Interface changes in a minibinder designed against an SGNH hydrolase-type esterase

The target is an SGNH hydrolase-type esterase domain-containing protein from Negativicutes.

Target sequence: MEHIESKIVAIGDSITYGFPYTSKGSWFNLAVKQLNIEHMNKGINGDTTDGMLERFYKDVLRQKLSHVIIMGGTNDAYAGIAVDEVINNLQTMAELAVDNTIIPIFGLPIPCNDVAAESLLGQYREQICKYAAENNIAIIDFYGAMVDEGSGKIKEGLHSDGIHPNETGYKVMAGVAVEFFTEMKILLIGR

Starting binder sequence: SEEEDDEAWARLVRIIFALVAEHGGRMTDEAERRLDEAVEEILGGEDHPPIRAELAKIVRRYRR

In silico complex, binder last:
Amino acid sequence: MEHIESKIVAIGDSITYGFPYTSKGSWFNLAVKQLNIEHMNKGINGDTTDGMLERFYKDVLRQKLSHVIIMGGTNDAYAGIAVDEVINNLQTMAELAVDNTIIPIFGLPIPCNDVAAESLLGQYREQICKYAAENNIAIIDFYGAMVDEGSGKIKEGLHSDGIHPNETGYKVMAGVAVEFFTEMKILLIGR
Amino acid sequence: SEEEDDEAWARLVRIIFALVAEHGGRMTDEAERRLDEAVEEILGGEDHPPIRAELAKIVRRYRR
């Protein structure tokens, strides 16, 4: 259906980068390689939404992109950053993308096993979902794929440290992303 | 150059965050004057069409 050239950037933190693996093992690179989509992985280990906005021009706005996947907040939660500040950063990034004819997509952050950080991260997710619904911004539900509903923690066997996916976890996330891209009809149009 | 534009954006975003923090979470008239001075110093008199316009969108969110 879609015959436009697609080029996608994923901007985010270590979970976008693919830590502790190389970016080849990240959910993003696994998904876009499987679908042969032109891409750049702009995950940075340890990054916060402030840091993402500081590099948004370089990594997103001046690039010739069709889509940007924005996933942040995990490191903000560990740092105790107020919900309003994080949401303002994410909303700003989405607005900048739209104004530059780039379709923003939010990745819904996976759970983390630290109770205090997860409490904040849950509040970030709630506000991300609210904003996305109000503004017709699509969400990739990584949270739903990775959460053990009984415990609220990352599903056993999908992580090594309560924060980062292991190899199996990144493959589960990649499957969610592949399904999302397929449903949106994000197609590789020849060079 | 692209590197100069990239660095200018990052510096100005950091300045916006610092001014907002200094001024109680808002871009007050004083904070905006200081930002205007920083924009002139960092970008100069040259027209950087996407940077100035895109920074204004960030500032707008703090005017309340």
């Amino acid at each position: 259906m879609e015959h436009i050239e697609s080029k996608i950037v994923a901007i985010g933190d270590s979970i976008t980068y693919g830590f502790p693996y190389t970016s080849k093992g990240s959910w993003f690179n696994l998904a876009v390689k499987q679908l042969n989509i032109e891409h750049m992985n702009k995950g940075i280990n340890g990054d916060t939404t402030d840091g993402m906005l500081e590099r948004f021009y370089k990594d997103v706005l001046r690039q010739k992109l069709s889509h940007v996947i924005i996933m942040g907040g995990t490191n903000d939660a560990y740092a105790g950053i107020a919900v309003d500040e994080v949401i303002n950063n994410l909303q700003t990034m989405a607005e900048l993308a739209v104004d530059n004819t780039i379709i923003p997509i939010f990745g819904l952050p996976i759970p983390c096993n630290d109770v205090a950080a997860e409490s904040l991260l849950g509040q970030y997710r709630e506000q991300i979902c609210k904003y996305a619904a109000e503004n017709n911004i699509a969400i990739i539900d990584f949270y739903g794929a990775m959460v053990d509903e009984g415990s609220g923690k990352i599903k056993e066997g999908l992580h090594s440290d309560g924060i980062h996916p292991n190899e199996t976890g990144y493959k589960v996330m990649a499957g969610v992303a592949v399904e999302f891209f397929t449903e949106m009809k994000i197609l590789l149009i020849g060079r | 150059s692209e590197e100069e534009d990239d660095e200018a954006w990052a510096r100005l975003v950091r300045i916006i965050f610092a001014l907002v923090a200094e001024h109680g979470g808002r871009m007050t008239d004083e904070a905006e004057r200081r930002l205007d001075e920083a924009v002139e110093e960092i970008l100069g008199g040259e027209d950087h069409p996407p940077i100035r316009a895109e920074l204004a969108k960030i500032v707008r969110r703090y005017r309340r």

All structures and outcomes described here are computed predictions, untested by experiment.

The first variant makes V13I, R14L and Y62H in the binder and is predicted to impair binding greatly. In the starting design, V13 and R14 of helix 1 lie against target E54, with R14 forming a salt bridge, while Y62 of helix 3 hydrogen-bonds to target N88. Leucine cannot keep the salt bridge, but the variant has no reliable placement to show which change matters. The starting sequence remains the working design.

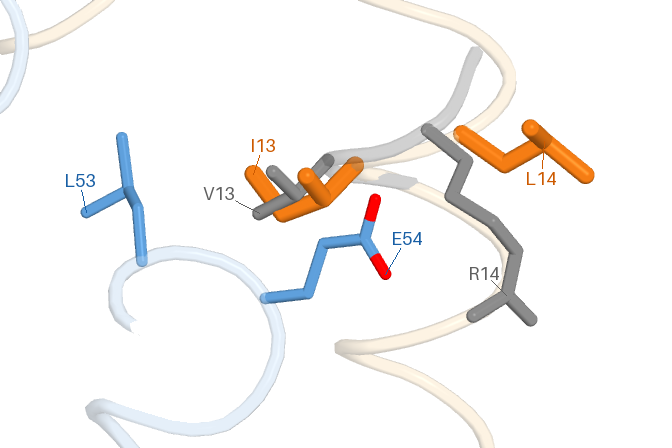
V13I and R14L near target L53 and E54, overlaid on the earlier pose, with old side chains gray, new ones orange and target residues blue. The close-ups each come from a single predicted structure, whose polar contacts are dashed; a bond that most other predictions lack is treated as absent in the text.

With D5W, W9I and I51V, the binder comes out far behind in the prediction. W9 in helix 1 touches target E54, Y57, L61 and L96 and hydrogen-bonds to the backbone of L53 and E54. Binder I51 and, marginally, D5 also meet target Y57. Isoleucine lacks tryptophan's ring and side-chain donor, a plausible cost, though the new binding geometry is unresolved.

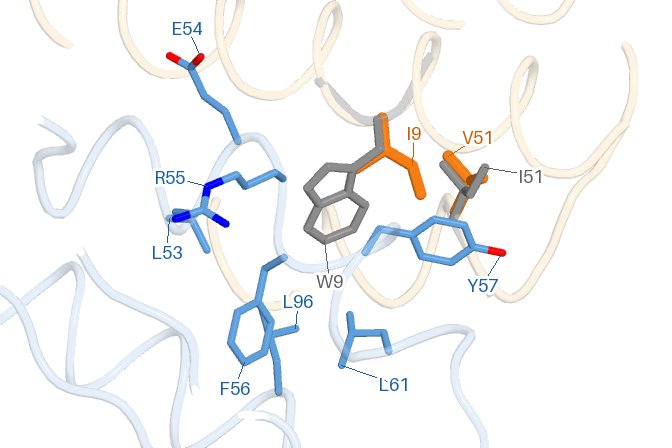
W9I and I51V overlaid on the earlier pose, near target L53, E54, Y57, L61 and L96.

The combination of D6Y, E54A and Y62V is predicted to be strongly deleterious. It removes the groups through which binder D6 pairs with target R62, binder E54 hydrogen-bonds to target N100, and binder Y62 hydrogen-bonds to target N88. No dependable complex emerges, and these losses cannot be weighed separately.

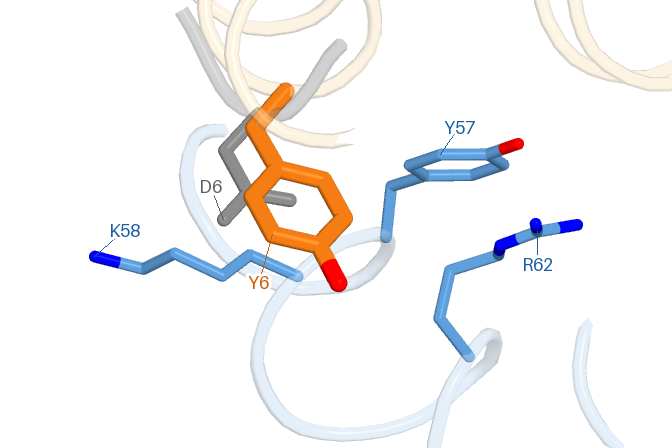
D6Y with target Y57, K58 and R62.

R61K alone is expected to give a weaker binder. From helix 3, R61 hydrogen-bonds to target Q91 and T92 and forms a salt bridge with E95. Lysine retains the Q91 bond and the salt bridge but loses T92, and binder W9 loses touch with target L61. Positive charge alone thus seems insufficient, probably because arginine's broad guanidinium group reaches more partners at once.

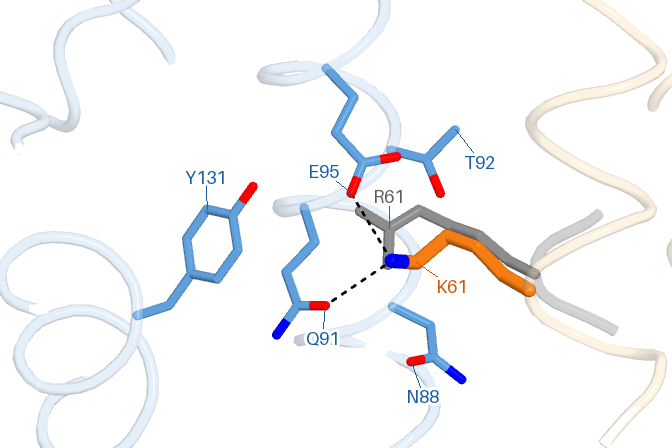
R61K with target N88, Q91, T92 and E95.

Together, D6E, V13N and R14K are predicted to diminish binding sharply. Both charges are conserved, but their reach toward target R62 and E54 changes, and a polar amide replaces the valine beside target L53. Any of these could contribute, since the model cannot position the variant with certainty.

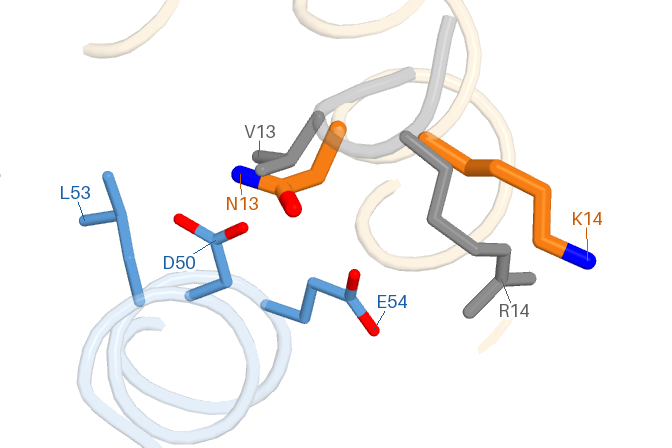
V13N and R14K overlaid on the earlier pose, near target D50, L53 and E54.

The single change E2R puts the binder far behind in the prediction. E2, at the start of helix 1, forms a salt bridge with target R62, and the variant has no well-defined binding mode. The likely explanation is that an attractive pair becomes a repulsive one.

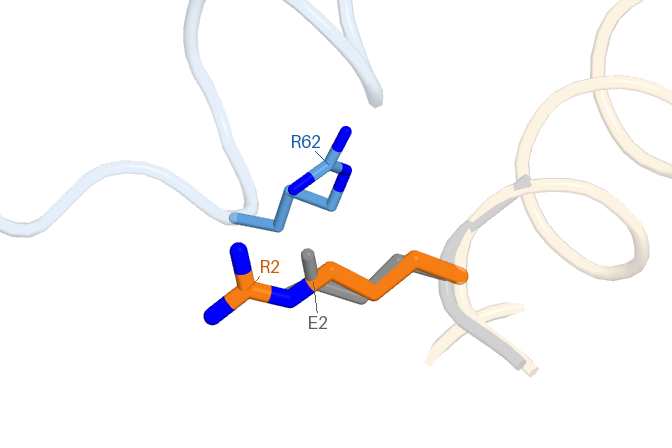
E2R with target R62.

On its own, E54A is predicted to improve binding. The binder's glutamate in helix 3 rests on target L96 and hydrogen-bonds to N100, whereas alanine only grazes L61 and L96. Binder W9 also loses contact with target L61, and binder K57 lies less closely against target D99. These losses do not explain the gain, although removing a charge from beside leucine may help, as may alanine's preference for helices. E54A enters the working design.

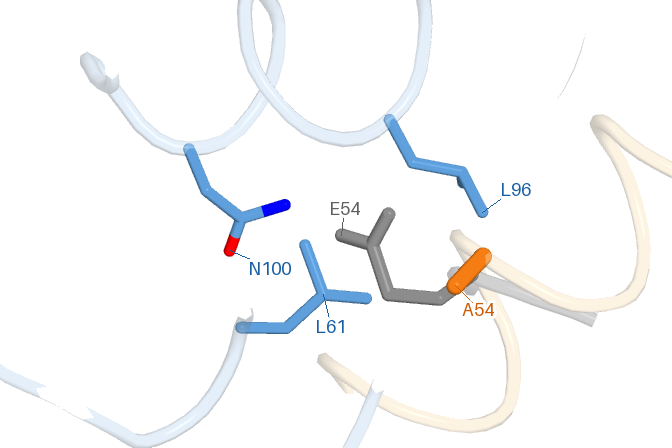
Binder E54A with target L61, L96 and N100.

A variant with E2D, F17Y and R61F is expected to be a much weaker binder. D2 preserves the salt bridge to target R62. Y17 in helix 1 gains a hydrogen bond to target N89, but both it and binder V13 lose contact with target L53. F61 merely touches target Q91, giving up all of arginine's polar interactions. That loss fits the R61K result, though it is not isolated here.

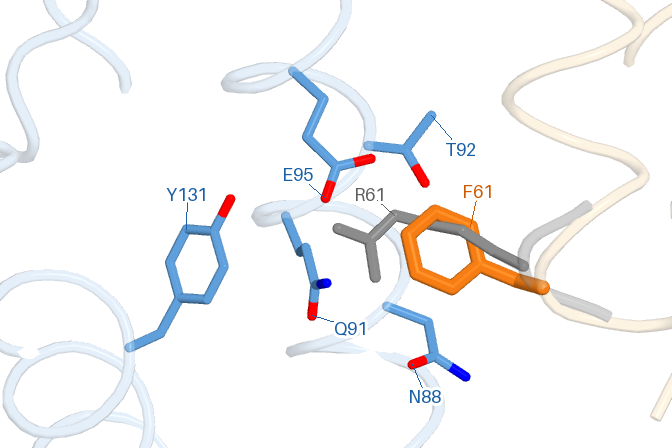
R61F with target N88, Q91, T92 and E95.

F17Q is predicted to be neutral. Phenylalanine lies against target D50 and L53, while glutamine leaves L53 and hydrogen-bonds to the backbone of D50. Binder W9 also loses some contact with target E54. The new bond may offset the lost nonpolar surface, and the working design keeps F17.

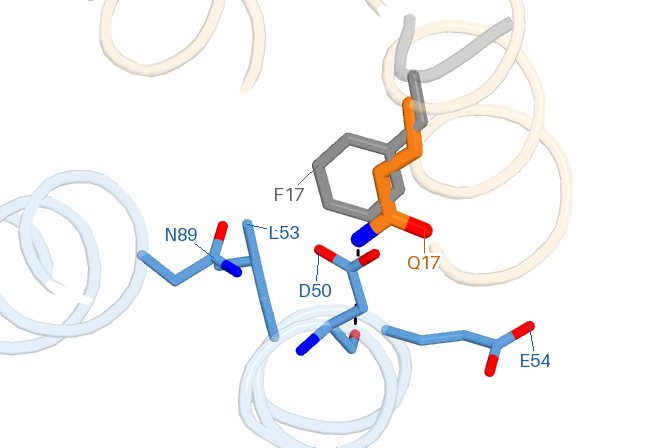
F17Q with target D50, L53, E54 and N89.

Combining W9Q, I51V and Y62M is predicted to impair binding severely. The changes remove the ring beside target Y57, shorten another side chain touching it, and eliminate the hydroxyl available to target N88. Glutamine could still donate a hydrogen bond, but no trustworthy arrangement is found in which to examine this.

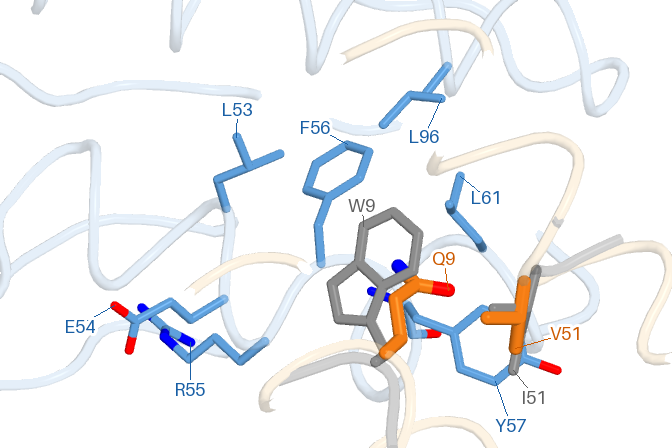
W9Q and I51V overlaid on the earlier pose, near target L53, E54, Y57 and L96.

The changes I51V, K57D and R64I come out far behind in the prediction, with the binder's position left uncertain. K57 in helix 3 lies along target E95 and L96 and forms a salt bridge with D99, so aspartate would plausibly be repelled. Shortening binder I51 beside target Y57 may also matter, while binder R64 has no persistent target contact to lose.

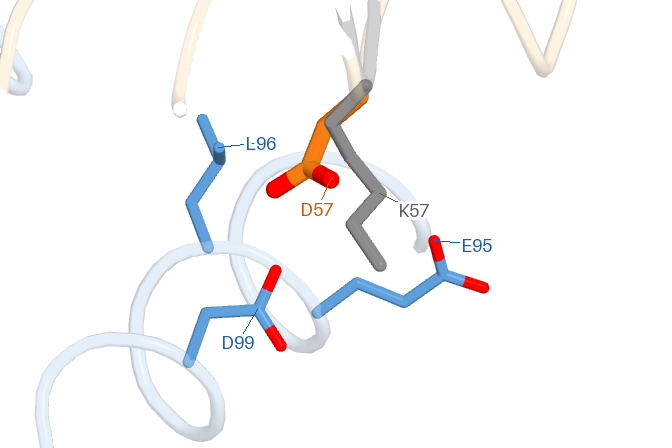
K57D overlaid on the earlier pose, near target E95, L96 and D99.

W9F, F17Q and D47P are together predicted to boost binding. F9 stays against target E54 and Y57 but gives up L96 and tryptophan's backbone hydrogen bonds. Q17 bonds to both the backbone and side chain of target D50. Binder K57 gains a salt bridge to target E95, while binder R61 loses some contact with target N88. Position 47 lies in a loop without stable target contact, where proline might limit flexibility. F17Q was neutral alone, and the gain cannot be assigned to one change. All three are carried forward.

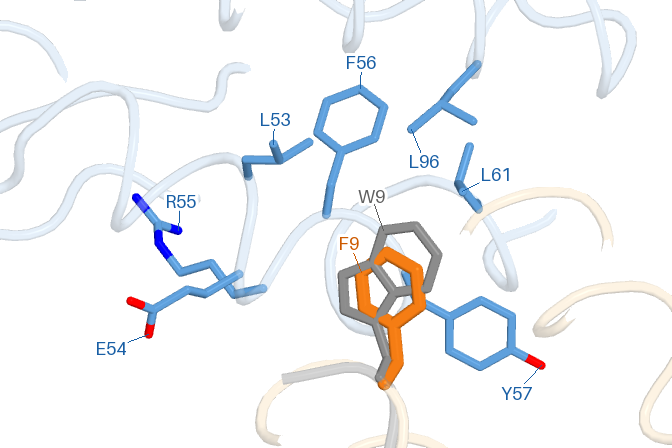
W9F with target L53, E54, Y57, L61 and L96.

Introducing E2M, F9L and R14Q is predicted to be highly deleterious. This removes the charges that pair with target R62 and E54, along with the aromatic ring beside target Y57. The model settles on no clear complex, so their separate effects are unknown.

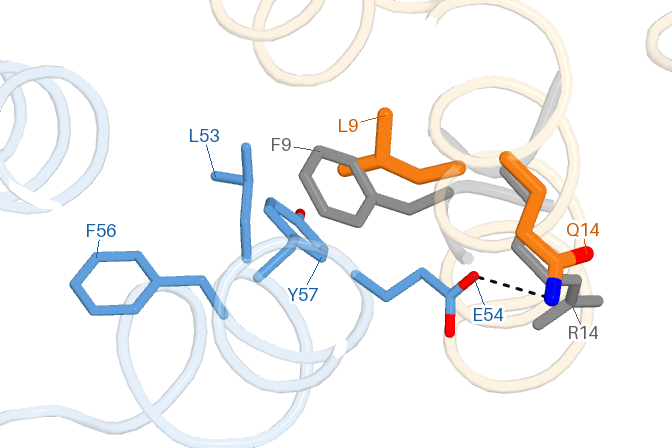
F9L and R14Q with target L53, E54 and Y57.

With D5H, V13L and K57F, a far weaker binder is expected. H5 still only brushes target Y57, and L13 keeps valine's contacts with target L53 and E54. F57 lies across target E95, L96 and D99 without lysine's salt bridges, and binder Q17 loses its backbone bond to target D50. Bulkier side chains may shift the helices, but the cause is unclear.

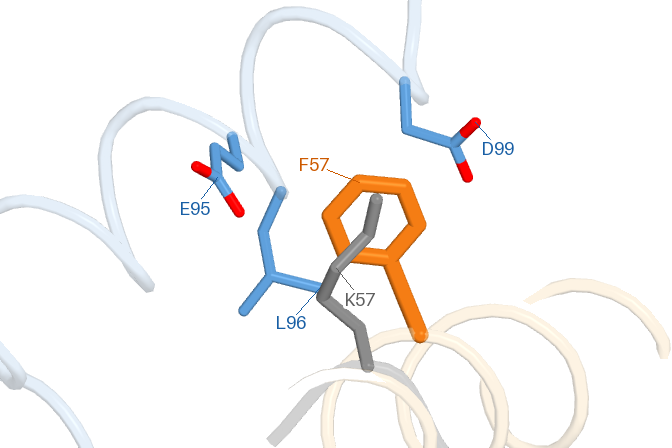
K57F with target E95, L96 and D99.

The variant carrying F9Y, H48N and R60E comes out ahead in the prediction. Y9 retains the ring contacts with target E54 and Y57 and restores a hydrogen bond to the backbone of L53. Neither position 48 in the binder's loop nor position 60 in helix 3 has a lasting target contact, before or after. The tyrosine hydroxyl offers the most visible explanation, although the other changes could act indirectly. All three join the working design.

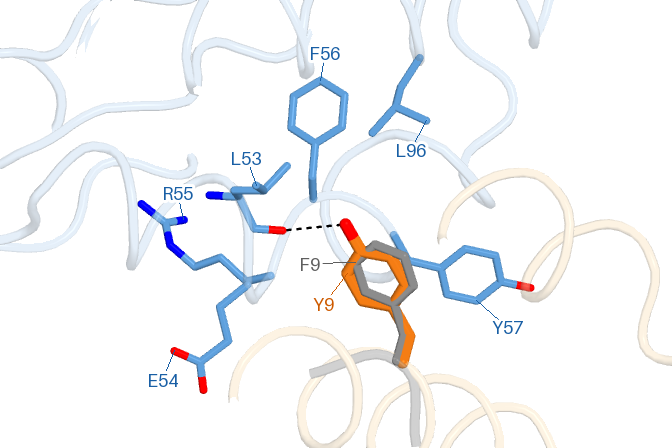
F9Y with target L53, E54, Y57 and L96.

K57L leaves predicted binding about the same. Leucine maintains contact with target E95 and L96 while giving up the salt bridges to E95 and D99. This suggests that nonpolar contact can compensate for the charge here. The working design keeps K57.

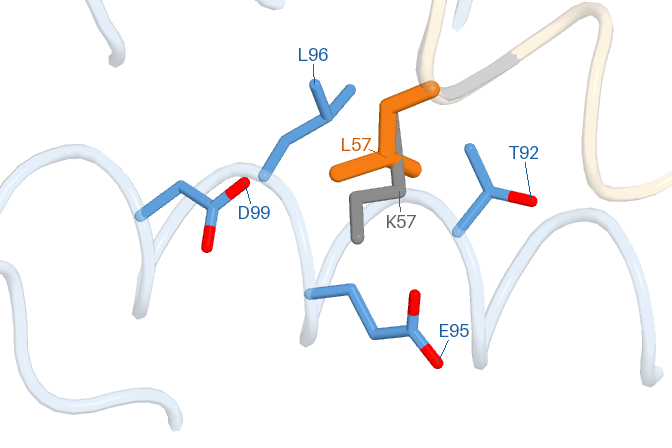
K57L with target T92, E95, L96 and D99.

The best design overall carries W9Y, F17Q, D47P, H48N, E54A and R60E. It is expected to be a much stronger binder than the starting design, and its interface is modelled with confidence.

Final binder sequence: SEEEDDEAYARLVRIIQALVAEHGGRMTDEAERRLDEAVEEILGGEPNPPIRAALAKIVERYRR

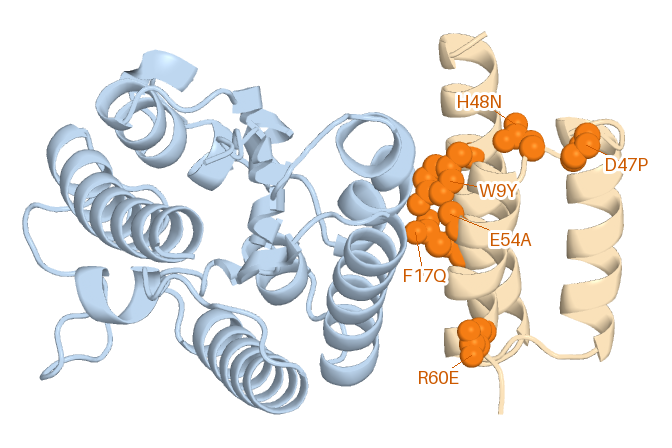
The final complex, with the target pale blue, the binder pale orange and side chains that differ from the start as orange spheres.

For this target, the predictions favor a binder that engages its helical surface through helices 1 and 3. Helix 1 presents acidic residues at 2 and 6 to target R62 and arginine at 14 to target E54. Binder position 9 suits an aromatic ring beside target Y57, with tyrosine also bonding to the L53 backbone. Valine at 13 covers target L53, and position 17 accepts phenylalanine or glutamine beside target D50.

In helix 3, the predictions favor arginine at 61 for target N88, Q91, T92 and E95, alanine over glutamate at 54, and lysine or leucine at 57 against target L96. Binder I51 and I58 supply nonpolar contact with target Y57 and with L53 and T92, respectively, while binder Y62 bonds to target N88.

The clearest changes to avoid are arginine at binder position 2 and lysine at 61. Nonaromatic residues at 9, aspartate or phenylalanine at 57, and replacements at 6, 13, 14, 51 or 62 also fare poorly in the predictions, but were tried only alongside other changes, so their individual costs remain uncertain.